The starting design was a 94-residue minibinder modelled against a phosphoesterase from Bacillota.

Target sequence: MKIGVISDTHGSLDNTKKSLEILKDCDTILHLGDVLYHGPRNALPEDYNPKDLAVIFKSMDNVIYTRGNCDSDVDQMVIEHDLTQKHRILNLGKYRIFTIHGYEEDEDKRIRFAKANNCDIVITGHTHVKVLEEKDGVILLNPGSPSIPKDGVKSVAIIDEDEIKLIDVDSNKVVSSLKK

Starting design: GLSREERRRGYELIDILWRLMGLGIEIEDRYFRDLRRLIEKVGDRELIERMDELERVYREYGLRAMRKFLLVAQKLFAVFEAIMKPVEAAEANQ

Folding the sequences together gives this model.
């Protein structure tokens, strides 16, 4: 099973389409939130077009969403998929995955929750900064942002059976990986 | 200037307008009217001029020229947010 991970797309149409092409062979895509709205503290993306981006996500049946701080009920209405869950626990392939956008709690609380629920991976968004590391027996993953990266590199992630990879959207090259 | 409640309403209107514009959802006249009331109460000349431009672009193009409308709105909201921003810390300390 191959799992795509994308977050903080913020209405960026062309960057998200490029990202989805990279993720096209994934069985499931996890979107960690902040799907359509640019957010008042972010720069307006050059390719900002949440209307057309919503049409793309509405047409996709393999995306599971976790709600971010910029997501609203109107975004839920136009995407027409469940964008109401602030966190999820998912069993996908050999992994038990805890997803949460990460704007309300700190990392230690997320790790404790993951351990209490026997989760292998905690996936977050929100910061627009890539994270891939193991801490206290739990893998921490943040795919960064393909739209408005705060660490200078537009990115997504892929979780494969043996490897987790962070991928630069512009070059389609692996920029970080963690093997199991 | 604007009261705390009026500043809160200003931020709410900006948020609503950003969301509707980006999704191509028709904007009811009342949202423009409410925003204009706050802007006129502030009385800043640049703010009023940018509000006039926003309404003119919307009247002429509607949502068909979405990118142009978004860029005009960005400039207006940046000025308005800058005007609304600084006072809370000073008020709290007095």
């Amino acid at each position: 099973m191959k799992i795509g991970v994308i977050s903080d797309t913020h209405g960026s149409l062309d960057n998200t389409k490029k990202s989805l092409e990279i993720l096209k062979d994934c069985d499931t895509i996890l979107h960690l939130g902040d799907v359509l709205y640019h957010g008042p503290r972010n720069a307006l993306p050059e390719d900002y077009n949440p209307k057309d981006l919503a049409v793309i996500f509405k047409s996709m049946d393999n995306v599971i969403y976790t709600r971010g701080n910029c997501d609203s009920d109107v975004d839920q209405m136009v995407i027409e998929h469940d964008l109401t869950q602030k966190h999820r626990i998912l069993n996908l392939g050999k992994y038990r995955i805890f997803t949460i956008h990460g704007y309300e709690e700190d990392e230690d609380k997320r790790i404790r929750f993951a351990k209490a629920n026997n989760c292998d991976i905690v996936i977050t968004g929100h910061t627009h900064v890539k994270v891939l590391e193991e801490k206290d027996g739990v893998i921490l993953l943040n795919p960064g942002s393909p739209s408005i990266p705060k660490d200078g590199v537009k990115s997504v992630a892929i979780i494969d059976e043996d490897e987790i990879k962070l991928i630069d959207v512009d070059s389609n090259k692996v920029v970080s990986s963690l093997k199991k | 200037g604007l009261s705390r409640e009026e500043r809160r309403r200003g931020y709410e209107l900006i948020d609503i307008l950003w969301r509707l514009m980006g999704l191509g959802i028709e904007i009811e006249d009342r949202y423009f009217r409410d925003l204009r009331r706050l802007i006129e109460k502030v009385g800043d000349r640049e703010l009023i001029e940018r509000m006039d431009e926003l309404e003119r672009v919307y009247r002429e193009y509607g949502l068909r020229a979405m990118r142009k409308f978004l860029l005009v709105a960005q400039k207006l909201f940046a000025v308005f947010e800058a005007i609304m921003k600084p006072v809370e810390a000073a008020e709290a300390n007095q």

All structures and binding effects described here were computed rather than measured. The binder sat with helices 1 and 4 against a site formed largely by loops. On helix 1, Asp15, Trp18 and Arg19 gathered around target Tyr37, while Leu23 rested on a hydrophobic patch. On helix 4, Arg67 hydrogen-bonded to the backbone of target Pro45, and Leu70 lay against target Tyr48.

## Trial 1: G22I

G22I replaced a helix 1 glycine that shared a backbone hydrogen bond with target Lys51. The change was predicted to disfavor complex formation. Isoleucine kept that bond and reached target Tyr37, Tyr48 and Pro50, but binder Leu23 lost Pro50, suggesting that the side chain crowded a close approach.

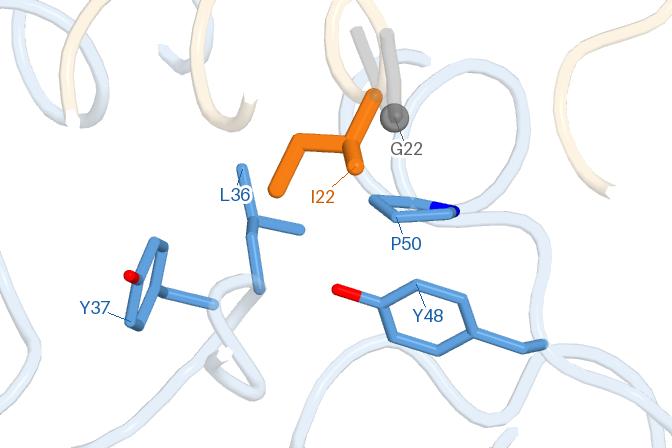
G22I beside target Tyr37, Tyr48 and Pro50, with the old residue gray, the new side chain orange and target residues blue. Dashes in these pictures mark polar contacts in a single prediction; the text goes by what most predictions agree on, which may be fewer bonds.

## Trial 2: D15F

Binder Asp15 hydrogen-bonded to target Tyr37. The predicted affinity conferred by D15F fell far below that of the starting design. No reliable pose emerged, although phenylalanine's inability to form the same bond offered a plausible cause.

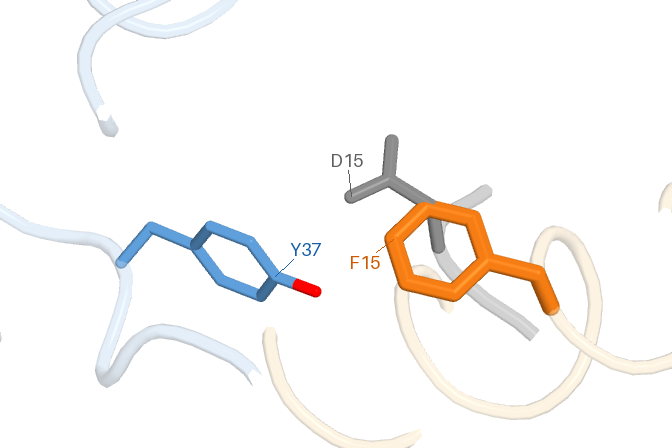
D15F laid onto the earlier design's pose, beside target Tyr37.

## Trial 3: G22V

G22V put valine at the binder glycine bonded to target Lys51. The modelled binder bound much worse. Valine touched target Tyr48 and Pro50, but the backbone bond disappeared, perhaps because the branched side chain held the backbones apart.

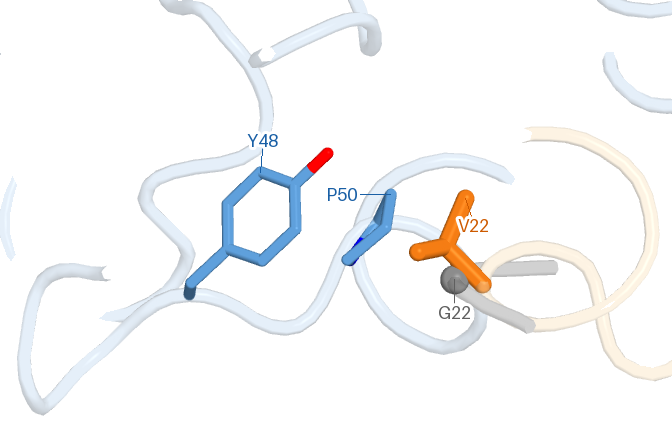
G22V with target Tyr48 and Pro50.

## Trial 4: L23P

L23P replaced the helix 1 leucine lying against target Pro50, Val74 and Val78. The variant showed a large loss of predicted affinity. It could not be placed with confidence; proline, lacking a backbone amide hydrogen, may have distorted the end of the helix.

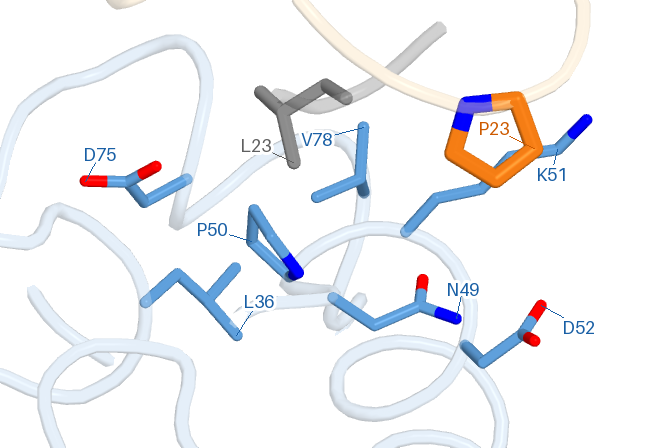
L23P laid onto the earlier design's pose, near target Pro50, Lys51 and Val78.

## Trial 5: R19M

R19M removed a helix 1 arginine that touched target Tyr37, hydrogen-bonded to Ser72 and the Cys70 backbone, and formed a salt bridge with Asp75. The change was expected to favor complex formation and was carried forward. Methionine lay against target Val74, so a nonpolar chain may have suited this spot better than a charge that was costly to bury. Binder Trp18 also gained contacts with target His38, Gly39 and Pro40, though these had accompanied the unfavorable G22I and G22V too.

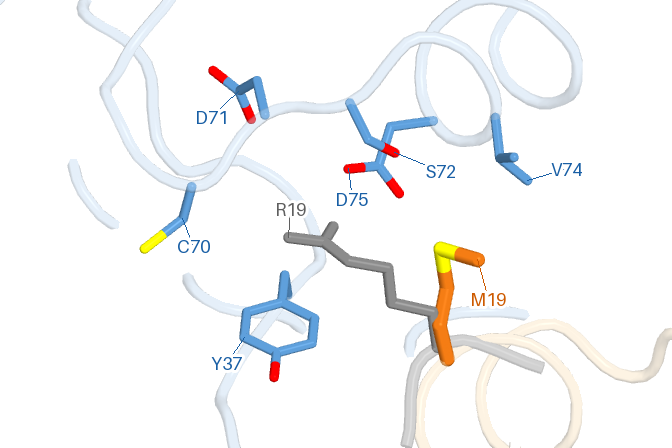
R19M among target Tyr37, Ser72, Val74 and Asp75.

## Trial 6: L71H

Binder Leu71, on helix 4, only grazed target Leu44. The computed affinity with L71H trailed far behind that of the best design so far. No dependable pose was obtained, leaving the loss unexplained by contacts.

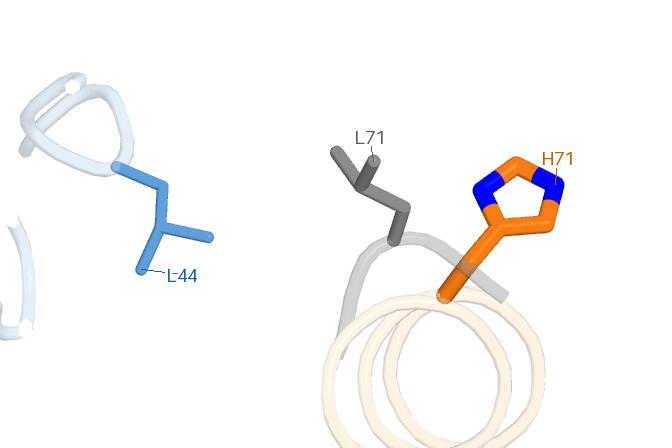
L71H near target Leu44.

## Trial 7: G22S

G22S added a small polar side chain where the binder's backbone met target Lys51. This made the design bind worse in the prediction. Serine hydrogen-bonded to target Tyr48, but the bond to Lys51 was lost. Glycine had outranked isoleucine, valine and serine, suggesting limited room or a backbone shape that it adopted most easily.

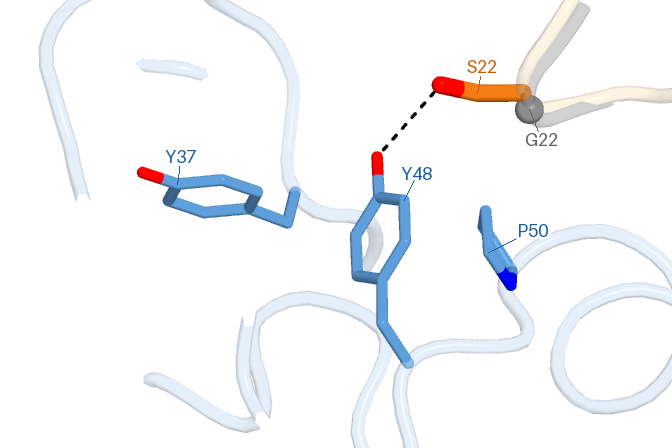
G22S with target Tyr37, Tyr48 and Pro50.

## Trial 8: M66K

M66K placed a positive charge on helix 4, where methionine rested against target Tyr48. Predicted affinity dropped sharply. The lysine lay near target Lys51, whose backbone bond to binder Gly22 vanished. Lost packing and repulsion between like charges probably both contributed.

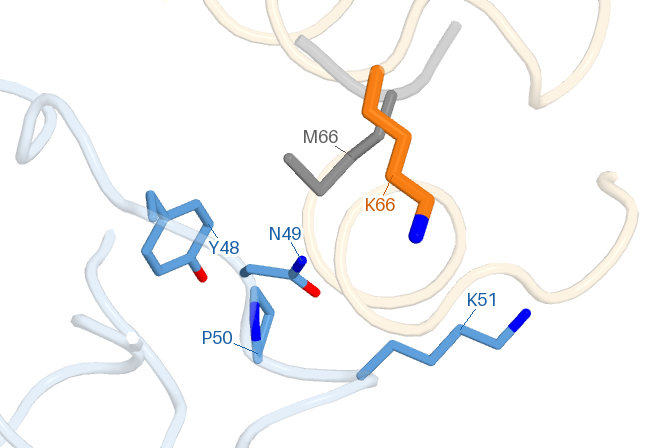
M66K near target Tyr48 and Lys51.

## Trial 9: G24Y

Gly24, in a binder loop, made only glancing contact with target Lys51. G24Y was predicted to disfavor complex formation strongly. Tyrosine leaned on Lys51, but binder Gly22 lost its bond to that residue, possibly because the loop had to rearrange without glycine.

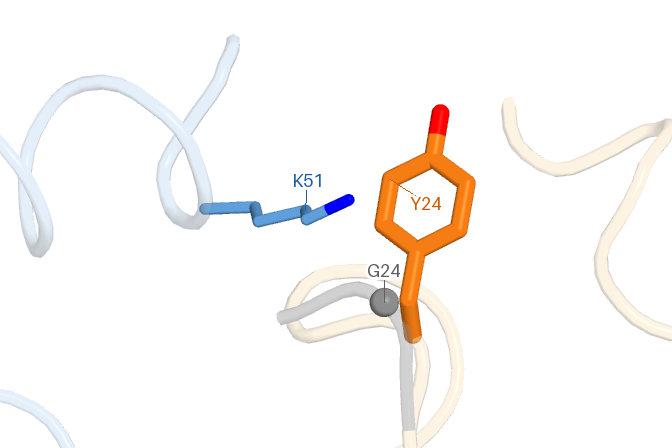
G24Y beside target Lys51.

## Trial 10: W18H

W18H shrank a helix 1 tryptophan that touched target Tyr37, His38, Gly39, Pro40 and Leu44 and hydrogen-bonded to the His38 backbone. Its predicted affinity roughly equalled that of the best design so far, and the change was not kept. Histidine retained only Tyr37 and His38, while binder Gly22 lost its backbone bond. The tryptophan's broad coverage apparently brought little net benefit.

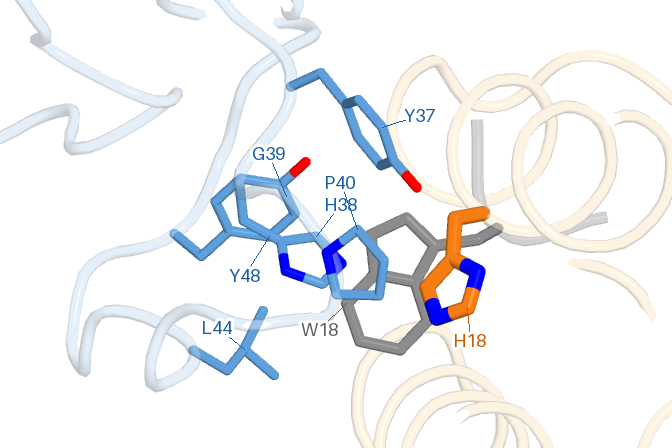
W18H with target Tyr37, His38, Pro40 and Leu44.

## Trial 11: L71F

L71F substituted an aromatic ring for the helix 4 leucine that brushed target Leu44. It made the modelled binder bind worse. Phenylalanine found no lasting target contact. Since histidine had also fared poorly, rings may have fitted this position badly, although the contacts revealed little.

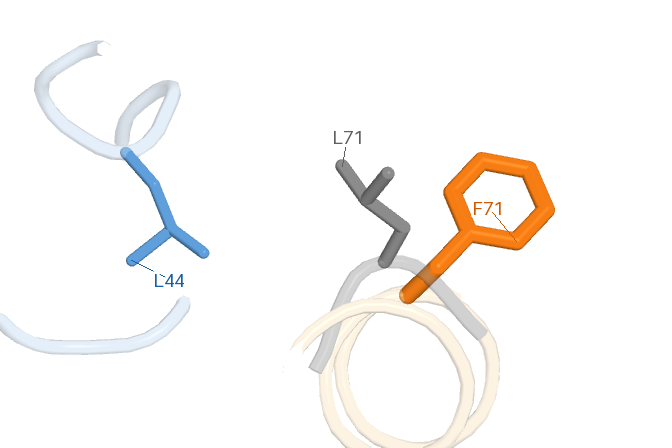
L71F near target Leu44.

## Trial 12: F77H

F77H altered the helix 4 phenylalanine lying against target Pro40 and Arg41. The variant suffered a large predicted loss of affinity. Histidine touched the same residues, so contacts alone did not explain this; its smaller, more polar ring may have covered them less effectively.

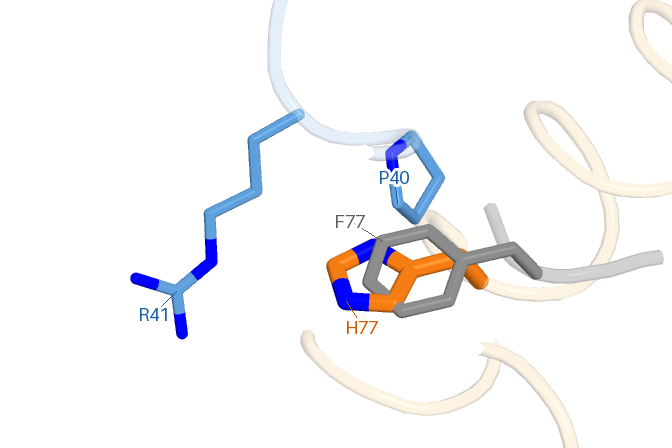
F77H with target Pro40 and Arg41.

## Trial 13: L23M

In the best design so far, binder Leu23 touched target Pro50 and Val74. L23M was expected to disfavor complex formation. Methionine reached target Leu36, Pro50, Lys51 and Val78, but binder Trp18 and Gly22 lost their hydrogen bonds to the target backbone. The longer chain may have shifted how helix 1 sat.

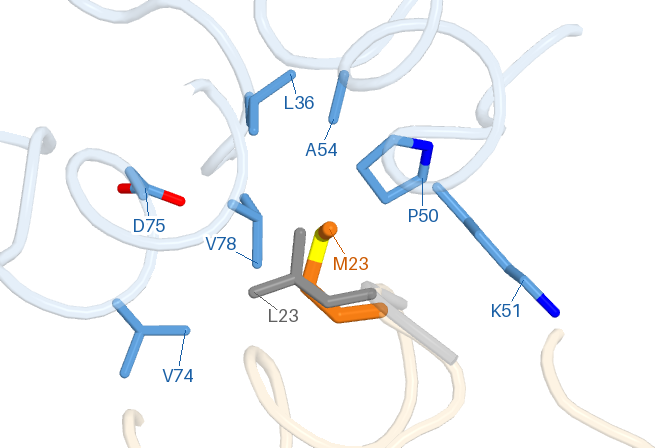
L23M among target Leu36, Pro50, Lys51, Val74 and Val78.

## Trial 14: D15W

D15W exchanged the helix 1 aspartate bonded to target Tyr37 for tryptophan. The resulting computed affinity trailed that of the best design so far. The new ring pressed against Tyr37 without the hydrogen bond, suggesting, alongside D15F, that aromatic bulk could not replace this polar interaction.

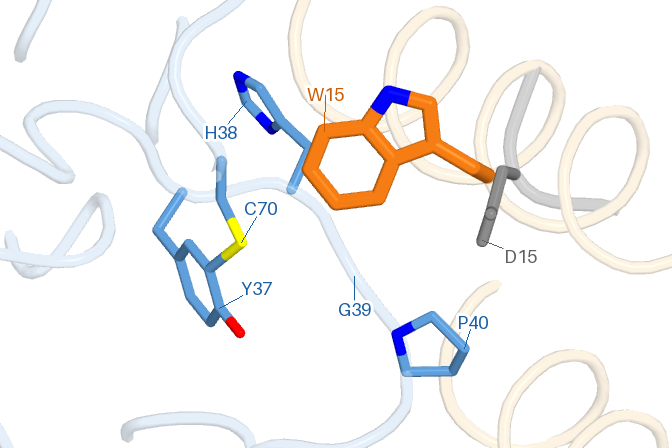
D15W near target Tyr37, His38 and Pro40.

## Trial 15: M66Y

M66Y introduced tyrosine where the helix 4 methionine lay against target Tyr48. The design was predicted to bind much worse. Tyrosine hydrogen-bonded to the Tyr48 backbone and packed against target Asn49 instead. Like lysine, it gave up the packing on Tyr48, which was probably the shared cost.

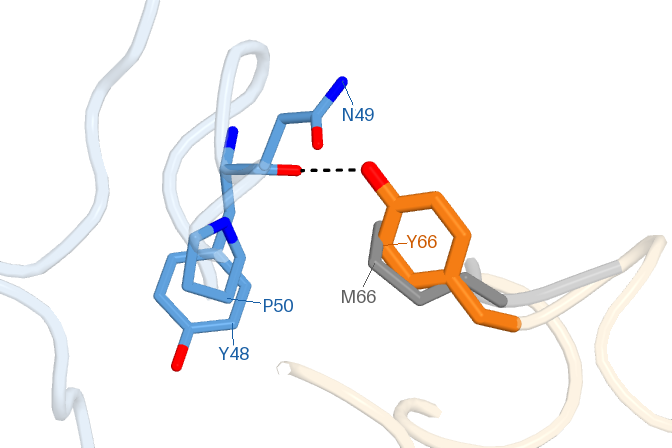
M66Y with target Tyr48, Asn49 and Pro50.

## Trial 16: W18M

W18M put a flexible chain in place of the binder tryptophan that covered target Tyr37 through Pro40 and Leu44. The variant gained predicted affinity, and the change was kept. Methionine touched only Tyr37 and Pro40. As with W18H, binder Met19 moved from target Val74 to Ser72 and binder Gly22 lost its backbone bond, so these shifts did not explain the gain. A pliable nonpolar chain may simply have fitted better than either ring.

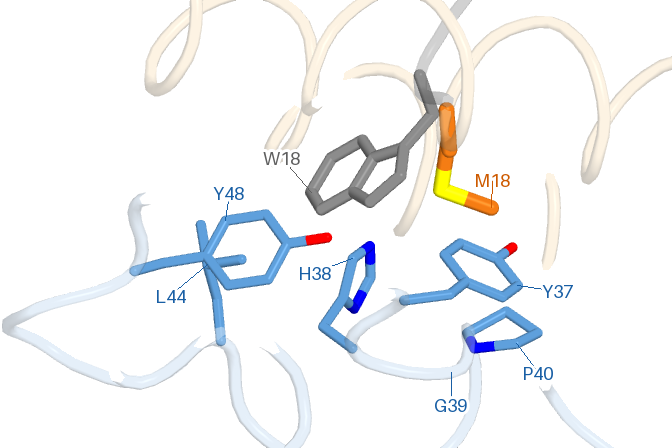
W18M with target Tyr37, His38, Pro40 and Leu44.

## The final design and the target's preferences

The best design overall combined R19M and W18M. Its predicted binding ranked far above that of the start, and its interface was modelled with confidence.

Final design: GLSREERRRGYELIDILMMLMGLGIEIEDRYFRDLRRLIEKVGDRELIERMDELERVYREYGLRAMRKFLLVAQKLFAVFEAIMKPVEAAEANQ

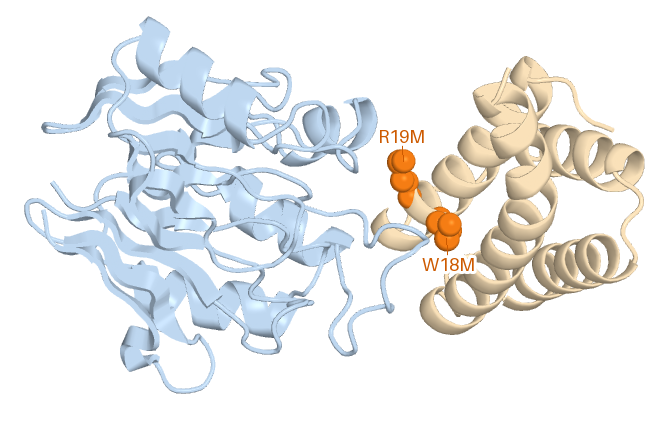
The final complex, with the target pale blue, the binder pale orange and the side chains changed by R19M and W18M as orange spheres.

On helix 1, the predictions favored a hydrogen-bonding aspartate at position 15 and flexible, nonpolar methionines at 18 and 19, all surrounding target Tyr37. They preferred leucine at 23, against target Pro50 and Val78, flanked by glycines at 22 and 24. The Gly22 backbone bond itself appeared dispensable, since the final design lacked it.

On helix 4, they favored hydrophobic packing: Met66 on target Tyr48, Leu71 on target Leu44, and Phe77 on target Pro40 and Arg41. Binder Leu70 added packing, Arg67 and Gln74 hydrogen-bonded to the target backbone, and Glu81 formed a salt bridge with target Arg41, although these positions were never varied.

The predictions argued against aromatic rings at binder positions 15, 24, 66 and 71, side chains at 22, proline or methionine at 23, histidine at 77, and a positive charge at 66 beside target Lys51. Overall, they appeared to favor side chains that fitted the local surface over those that merely touched more of it.